Antibody Fv variants against a Polyporales DRBM domain-containing protein

Target, the DRBM domain-containing protein from Polyporales: MTRYAVELNNYLQRQGQLHALHWGEEHIGPAGKKEWKVTCNINGEVKGVGISAQKGAAKDLAAKEAMANLGLTIG

Starting Fv, numbered sequentially along each of VH and VL: VH: EVQLVQSGAEVKKPGSSVKVSCKASGGTFRKASFSWVRQAPGQGLEWMGAILLLIDSINYAQKFQGRVTITADESTSTAYMELSSLRSEDTAVYYCARLDFGEDMRYYWGQGTLVTVSS VL: NFMLTQPHSVSESPGKTVTISCTRSSGSFEDGPVQWYQQRPGSAPTTVIYENSKRASGVPDRFSGSIDSSSNSASLTISGLKTEDEADYYCQSYDSSTSSSIFGGGTKLTVL

The two are predicted to dock like this:
């Protein structure tokens, strides 16, 4: 479950700001070893990147890094 | 617990400006959004604008665009609203309201600041 | 921006149930959740309901919020009405197209 990504989405959506949030998703690497690279974009700037074999995990890593770069400490 | 304490009442002349402060305690300041809402005597609540600190976004109601400035100072955990070119119809109680990113996504309200604009 | 329309006033007797409506003029409440605030005379507003139907801490369960998609309206319902419920009630939602918060005009609740 993508806890960080969902929380960020809902916070922005509840304040009419969801348009500021975009996800970039890319399957990278050689055949048989591909991974997901997900970027969390805020107002057109990449704020977090996550890489994982599973897209949901990559998305959550991207969201976690984005929150840290936005000045949040996530426990 | 979240608490918001606003600056004291002000009496202003037409054409001047007022800057109302909203000092926040509790929670994490970067997680907060601050909305400014005013209420003229006998009237309803009127949204003026908001700052979302998480994404550094500031938005103003069209009615106040050009006259209102909303800022925040992280070092003092204080949000500000400045309204310029004051008129008698700007006489109102000015409230700040806070919404934090996290588990308890409800608004907390300051006590209000009465601004009286008179000649 | 859309508008949120509330009845100007409502009244009801103690022990009865009252419903305060909040009708959205365009778009859908699916685009932004509704909040309800209570304001007693001379006091700052306090949050009663947030995110359509969640009660704020300390709010009695006789307060409830709901959405009716067919009428594009939100409702605050107060059952077992008490004299201390006499206050002004405001609905509020967000307009994502303008990144704005929109308040209803408010409803004065009188408990007779």
């Amino acid at each position: 479950m993508t806890r960080y990504a969902v929380e960020l989405n809902n916070y922005l959506q509840r304040q009419g700001q969801l348009h500021a949030l975009h996800w970039g998703e890319e399957h990278i690497g050689p055949a048989g070893k591909k991974e997901w690279k997900v970027t969390c974009n805020i107002n057109g700037e990449v704020k977090g990147v996550g890489i994982s074999a599973q897209k949901g995990a990559a998305k959550d890593l991207a969201a976690k890094e984005a929150m840290a770069n936005l000045g949040l400490t996530i426990g | 617990e979240v608490q918001l304490v606003q600056s004291g009442a002000e009496v202003k002349k037409p054409g001047s400006s007022v800057k109302v402060s909203c000092k926040a305690s509790g929670g994490t300041f970067r997680k907060a959004s601050f909305s400014w809402v005013r209420q003229a005597p006998g009237q309803g609540l009127e949204w003026m604008g908001a700052i979302l600190l998480l994404i550094d976004s500031i938005n103003y109601a069209q009615k106040f665009q050009g006259r209102v400035t909303i800022t925040a100072d992280e070092s003092t955990s204080t949000a500000y609203m400045e309204l310029s070119s004051l008129r008698s119809e700007d006489t109102a109680v000015y409230y700040c309201a806070r919404l934090d990113f996290g588990e308890d996504m409800r608004y907390y309200w300051g006590q209000g600041t009465l601004v009286t604009v008179s000649s | 921006n859309f508008m949120l329309t509330q009845p100007h006033s409502v009244s009801e007797s103690p022990g009865k149930t009252v419903t305060i409506s909040c009708t959205r003029s365009s778009g859908s409440f699916e685009d932004g959740p509704v909040q309800w605030y209570q304001q007693r005379p001379g006091s700052a507003p306090t949050t009663v309901i947030y995110e359509n139907s969640k009660r704020a801490s300390g709010v009695p369960d006789r307060f409830s919020g709901s959405i009716d998609s067919s009428s594009n309206s939100a409702s605050l319902t107060i059952s077992g009405l008490k004299t201390e419920d006499e206050a002004d009630y405001y609905c509020q939602s967000y307009d994502s197209s303008t990144s704005s918060s929109i308040f209803g005009g408010g409803t004065k609740l009188t408990v007779l």

Binding was never measured; all structures and effects here are computed predictions.

Round 1. VH S33G removed a CDR-H1 side chain that hydrogen-bonded to target Q15. The variant was predicted to bind much more tightly and became the reference. Glycine bonded to Q15 through its backbone, and the VH A50 backbone gained a bond to target Q17. Losing the side chain probably let the loops settle closer.

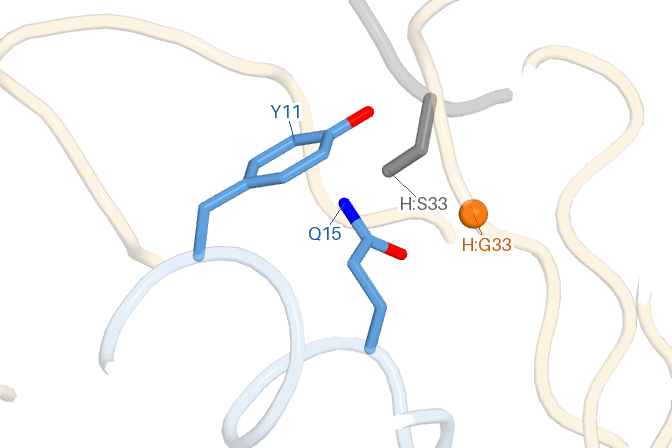
VH S33G beside target Y11 and Q15, with the old side chain gray, the new residue orange and the target blue. Each close-up shows one of several predicted models, with close polar atoms joined by dashes; the description keeps to bonds found in a majority of the models.

Round 2. VL S99D changed a CDR-L3 serine that hydrogen-bonded to the backbone of target L18 and H19 and to the H19 side chain. Predicted to be beneficial, it joined the reference. Aspartate kept those bonds and added contact with target G16, Q17 and L18. A carboxylate may suit the backbone amides there better than a hydroxyl.

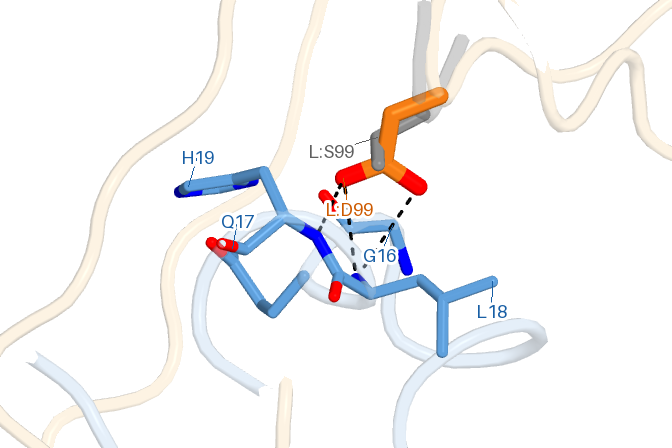
VL S99D with target G16, Q17, L18 and H19.

Round 3. VH N59H replaced a CDR-H2 asparagine that hydrogen-bonded to the target G16 backbone and lay against H19. Predicted binding was much weaker than for the reference. Histidine still touched H19 but lost the bond, perhaps because its ring could not match the amide's geometry.

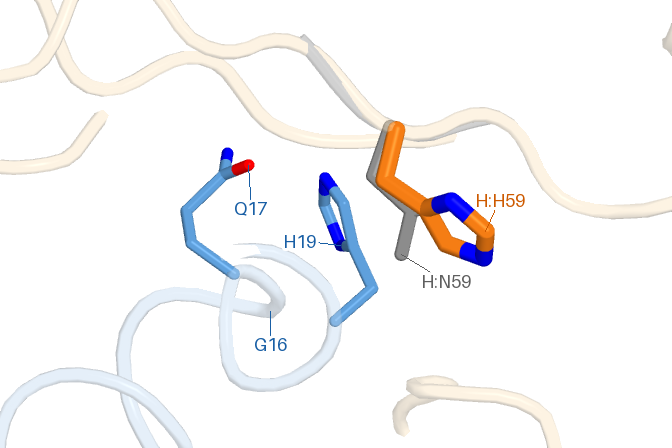
VH N59H with target G16, Q17 and H19.

Round 4. VH A32K lengthened a CDR-H1 residue that only grazed target Q15. It was predicted to be strongly deleterious. Lysine made no new contact, while VH L99 lost its packing with Q15, and VH Y107 and VL Y94 lost contacts with target R14. Its bulk may have displaced neighboring loops.

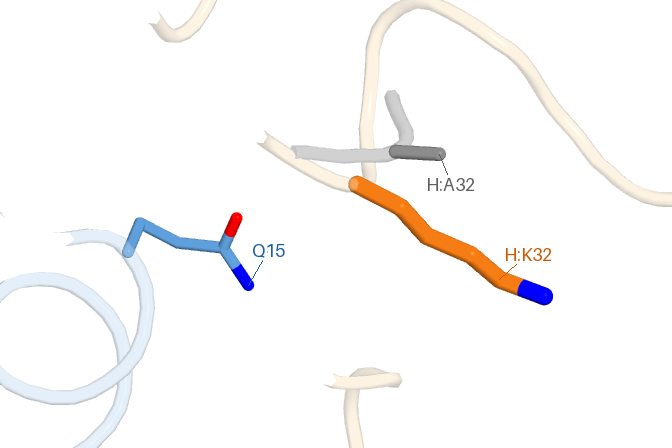
VH A32K near target Q15.

Round 5. VH N59L put a nonpolar residue in place of the asparagine bonded to target G16. This variant was predicted to bind much more weakly. Leucine rested against target Q17 and H19, but the G16 bond disappeared, as did the VH A50 bond to Q17. Together with round 3, this suggested that packing could not replace the amide's hydrogen bond.

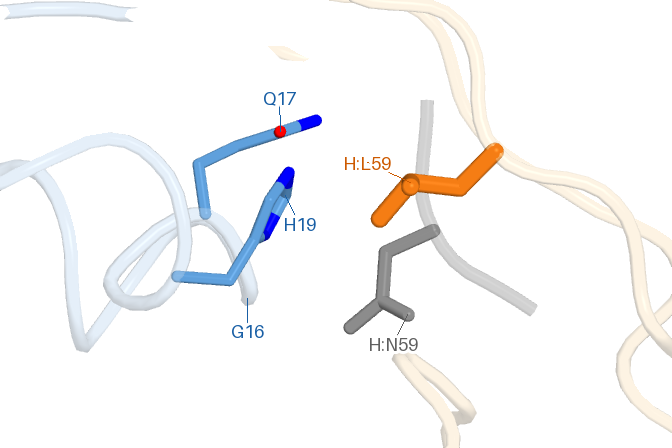
VH N59L with target G16, Q17 and H19.

Round 6. VH F34I, L52F and M105N spanned all three VH CDRs. F34 had skimmed target Q15, L52 had touched target Y11, Q15 and Q17, and M105 had contacted target Y11 and R14. The set was predicted to be neutral and was not kept. VH F52 also reached target L12 and VH N105 hydrogen-bonded to R14, but losses elsewhere, including VL Y94 against R14, may have offset these gains.

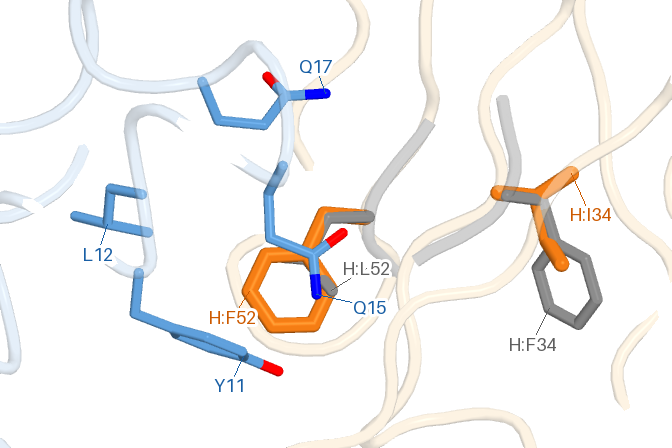
VH L52F and F34I with target Y11, L12, Q15 and Q17.

Round 7. VH Y107W replaced a CDR-H3 tyrosine that hydrogen-bonded to the target R14 backbone. Predicted binding was about the same, and the reference stood. Tryptophan hardly reached R14, suggesting that the bond was dispensable.

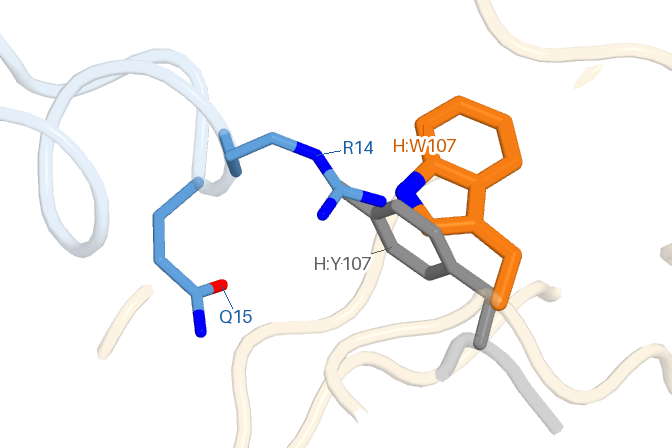
VH Y107W near target R14 and Q15.

Round 8. VH L54Y, VH L99T and VL D99L altered residues contacting, respectively, target L70 and L72, target R14 and Q15, and target G16 through H19. The combination was predicted to be strongly deleterious. The complex could not be modelled reliably, so contacts offered no explanation.

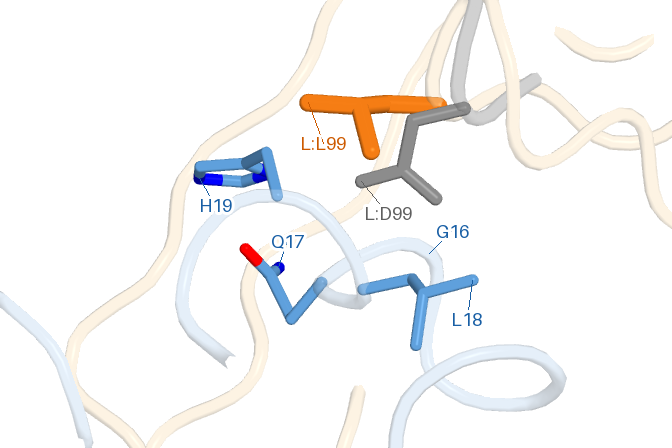
VL D99L, with the variant laid onto the reference pose, near target G16, Q17, L18 and H19.

Round 9. VH K31E, L99D and R106E added acids to CDR-H1 and CDR-H3. K31 had contacted target Y11 and G71, L99 had lain against target R14 and Q15, and R106 had brushed R14. Much weaker binding was predicted, despite new salt bridges from VH D99 to R14 and from VH E103 to target R3. Burying an acid may have been costly, though no mutation was tested alone.

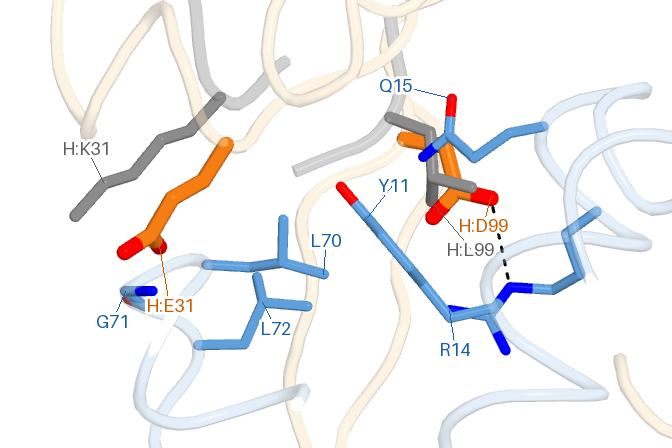
VH L99D and K31E with target Y11, R14, Q15, L70, G71 and L72.

Round 10. VH G33S restored serine where the glycine backbone bonded to target Q15. The reversal was predicted to be strongly deleterious. Serine touched Q15 without bonding, and the VH L99 backbone bond to Q15 also went. As in round 1, even a small side chain seemed to crowd this spot.

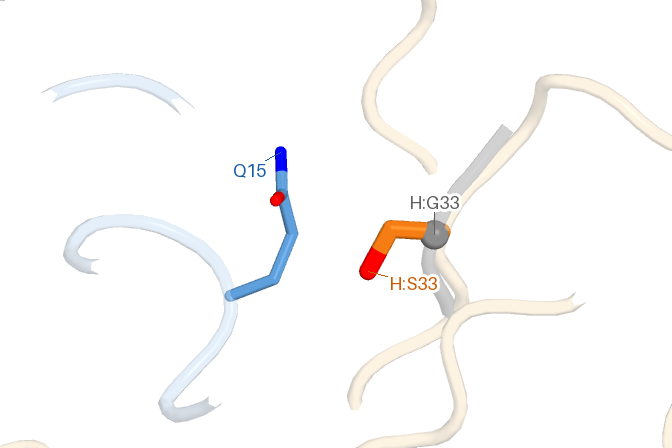
VH G33S beside target Q15.

Round 11. VH E103P and Y107D in CDR-H3 came with VL S101V in CDR-L3. E103 had grazed target I74, Y107 had bonded to the target R14 backbone, and S101 had no lasting contact. The variant was predicted to bind more tightly and became the reference. The new residues made little contact, but VL E51 gained packing with target N10, and VL Y94 with target G16 and L18, while VH K31 and G33 lost their backbone bonds to the target. The gain was probably indirect and could not be assigned to one mutation.

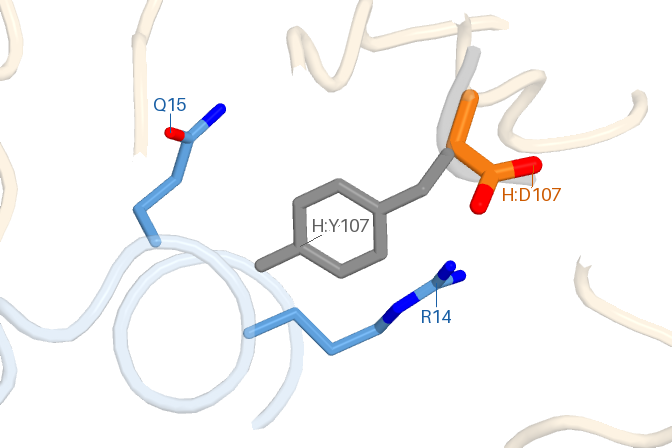
VH Y107D near target R14 and Q15.

Round 12. VH D56R reversed the charge of a CDR-H2 residue that scarcely reached target N43. It was predicted to be neutral and was not retained. Arginine stayed equally peripheral, which probably explained why charge mattered little.

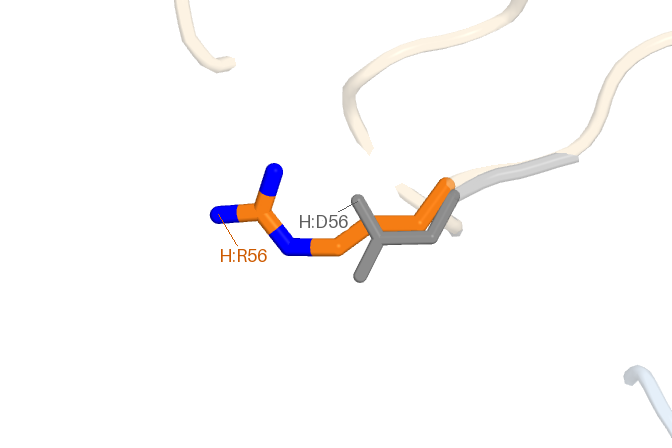
VH D56R, with no target residue close enough to draw.

Round 13. VH G33L and F34H changed residues at the margin of target Q15, while VH L99Q replaced the leucine against target R14 and Q15. The variant was predicted to bind far more weakly. VH L33 and Q99 both contacted Q15, but VH L52 lost its packing with target Q15 and Q17. Crowding at VH position 33 would fit earlier rounds, although it was not isolated here.

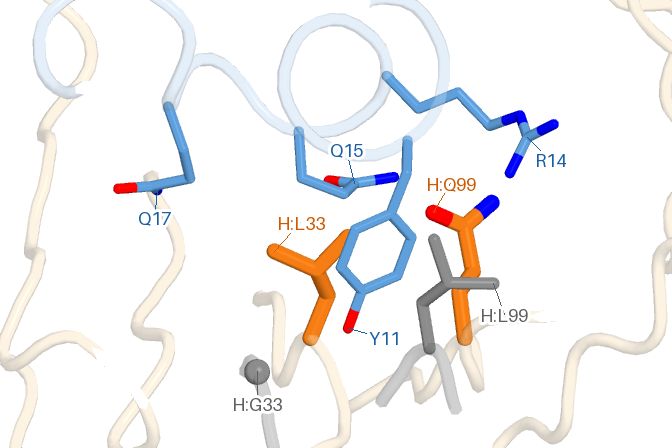
VH L99Q and G33L with target Y11, R14, Q15 and Q17.

Round 14. VL S96T added a methyl group to a CDR-L3 residue that brushed target L18. The prediction was neutral, leaving the reference unchanged. Threonine only grazed target Q13 and L18, apparently too lightly to matter.

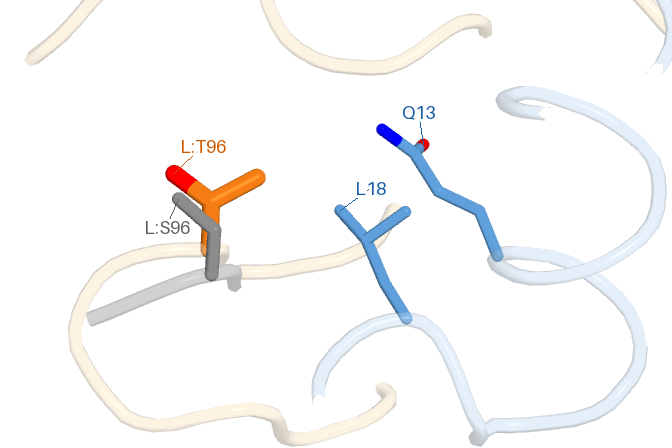
VL S96T near target Q13 and L18.

Round 15. VH L52F, D56P and F101Y came together. L52 had touched target Q15 and Q17, D56 had skimmed target N43, and F101 had nestled against target Y11, M67, L72 and T73. Predicted binding was much weaker, with no dependable model of the complex. A hydroxyl in a largely nonpolar patch or a proline in CDR-H2 might have been responsible, but the cause remained unresolved.

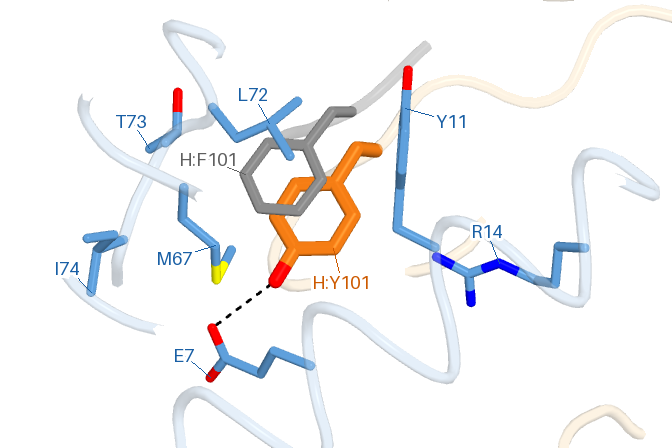
VH F101Y with target E7, Y11, R14, M67, L72, T73 and I74.

Round 16. VH L99E and VL Q35W (CDR-L1) replaced residues lying against target R14, and VL D99Y replaced one against target H19. The set was predicted to be strongly deleterious. VL W35 kept the R14 contact and VL Y99 touched target L18 and H19. VH E99 formed a salt bridge with R14 but lost hold of target Q15, a possible cause that these combined mutations could not establish.

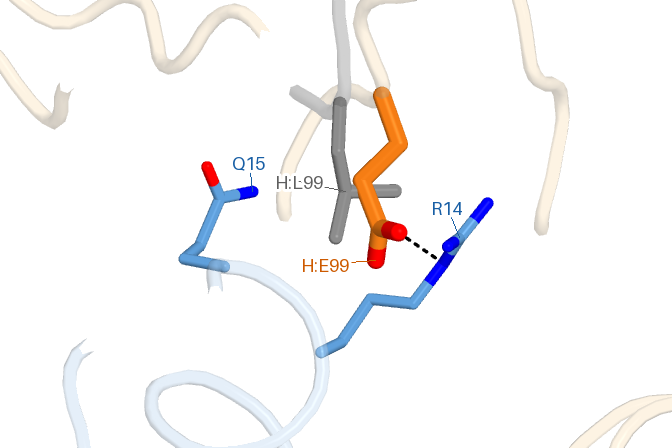
VH L99E with target R14 and Q15.

The best design came from round 11 and was predicted to bind much more tightly than the start. It carried VH S33G, E103P and Y107D with VL S99D and S101V.

Its sequence: VH: EVQLVQSGAEVKKPGSSVKVSCKASGGTFRKAGFSWVRQAPGQGLEWMGAILLLIDSINYAQKFQGRVTITADESTSTAYMELSSLRSEDTAVYYCARLDFGPDMRDYWGQGTLVTVSS VL: NFMLTQPHSVSESPGKTVTISCTRSSGSFEDGPVQWYQQRPGSAPTTVIYENSKRASGVPDRFSGSIDSSSNSASLTISGLKTEDEADYYCQSYDSSTDSVIFGGGTKLTVL

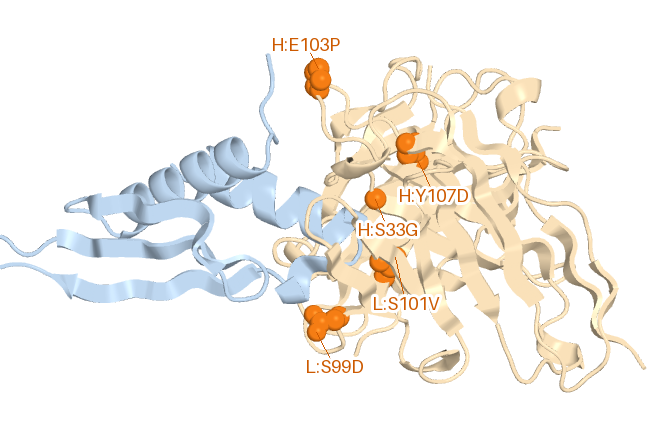
The final complex, with the target pale blue, the binder pale orange and side chains differing from the start as orange spheres.

The predictions favored a close fit around target R14 through H19. The clearest preferences were glycine at VH 33 beside Q15, asparagine at VH 59 to bond to the G16 backbone, and aspartate over serine at VL 99 near H19. In the final model, VH L52 and L99 and VL Q35, Y50 and Y94 also packed along this stretch, while VH A50 and S57 hydrogen-bonded to Q17. Hydrophobic VH L54, I55, F101 and M105 covered target Y11, I42, M67, L70 and L72, though none was varied alone.

The predictions disfavored serine at VH 33, lysine at VH 32, and histidine or leucine at VH 59. Every combination that made VH L99 polar or acidic was predicted to be strongly deleterious, even with a salt bridge to target R14, so leucine remained the safer choice there.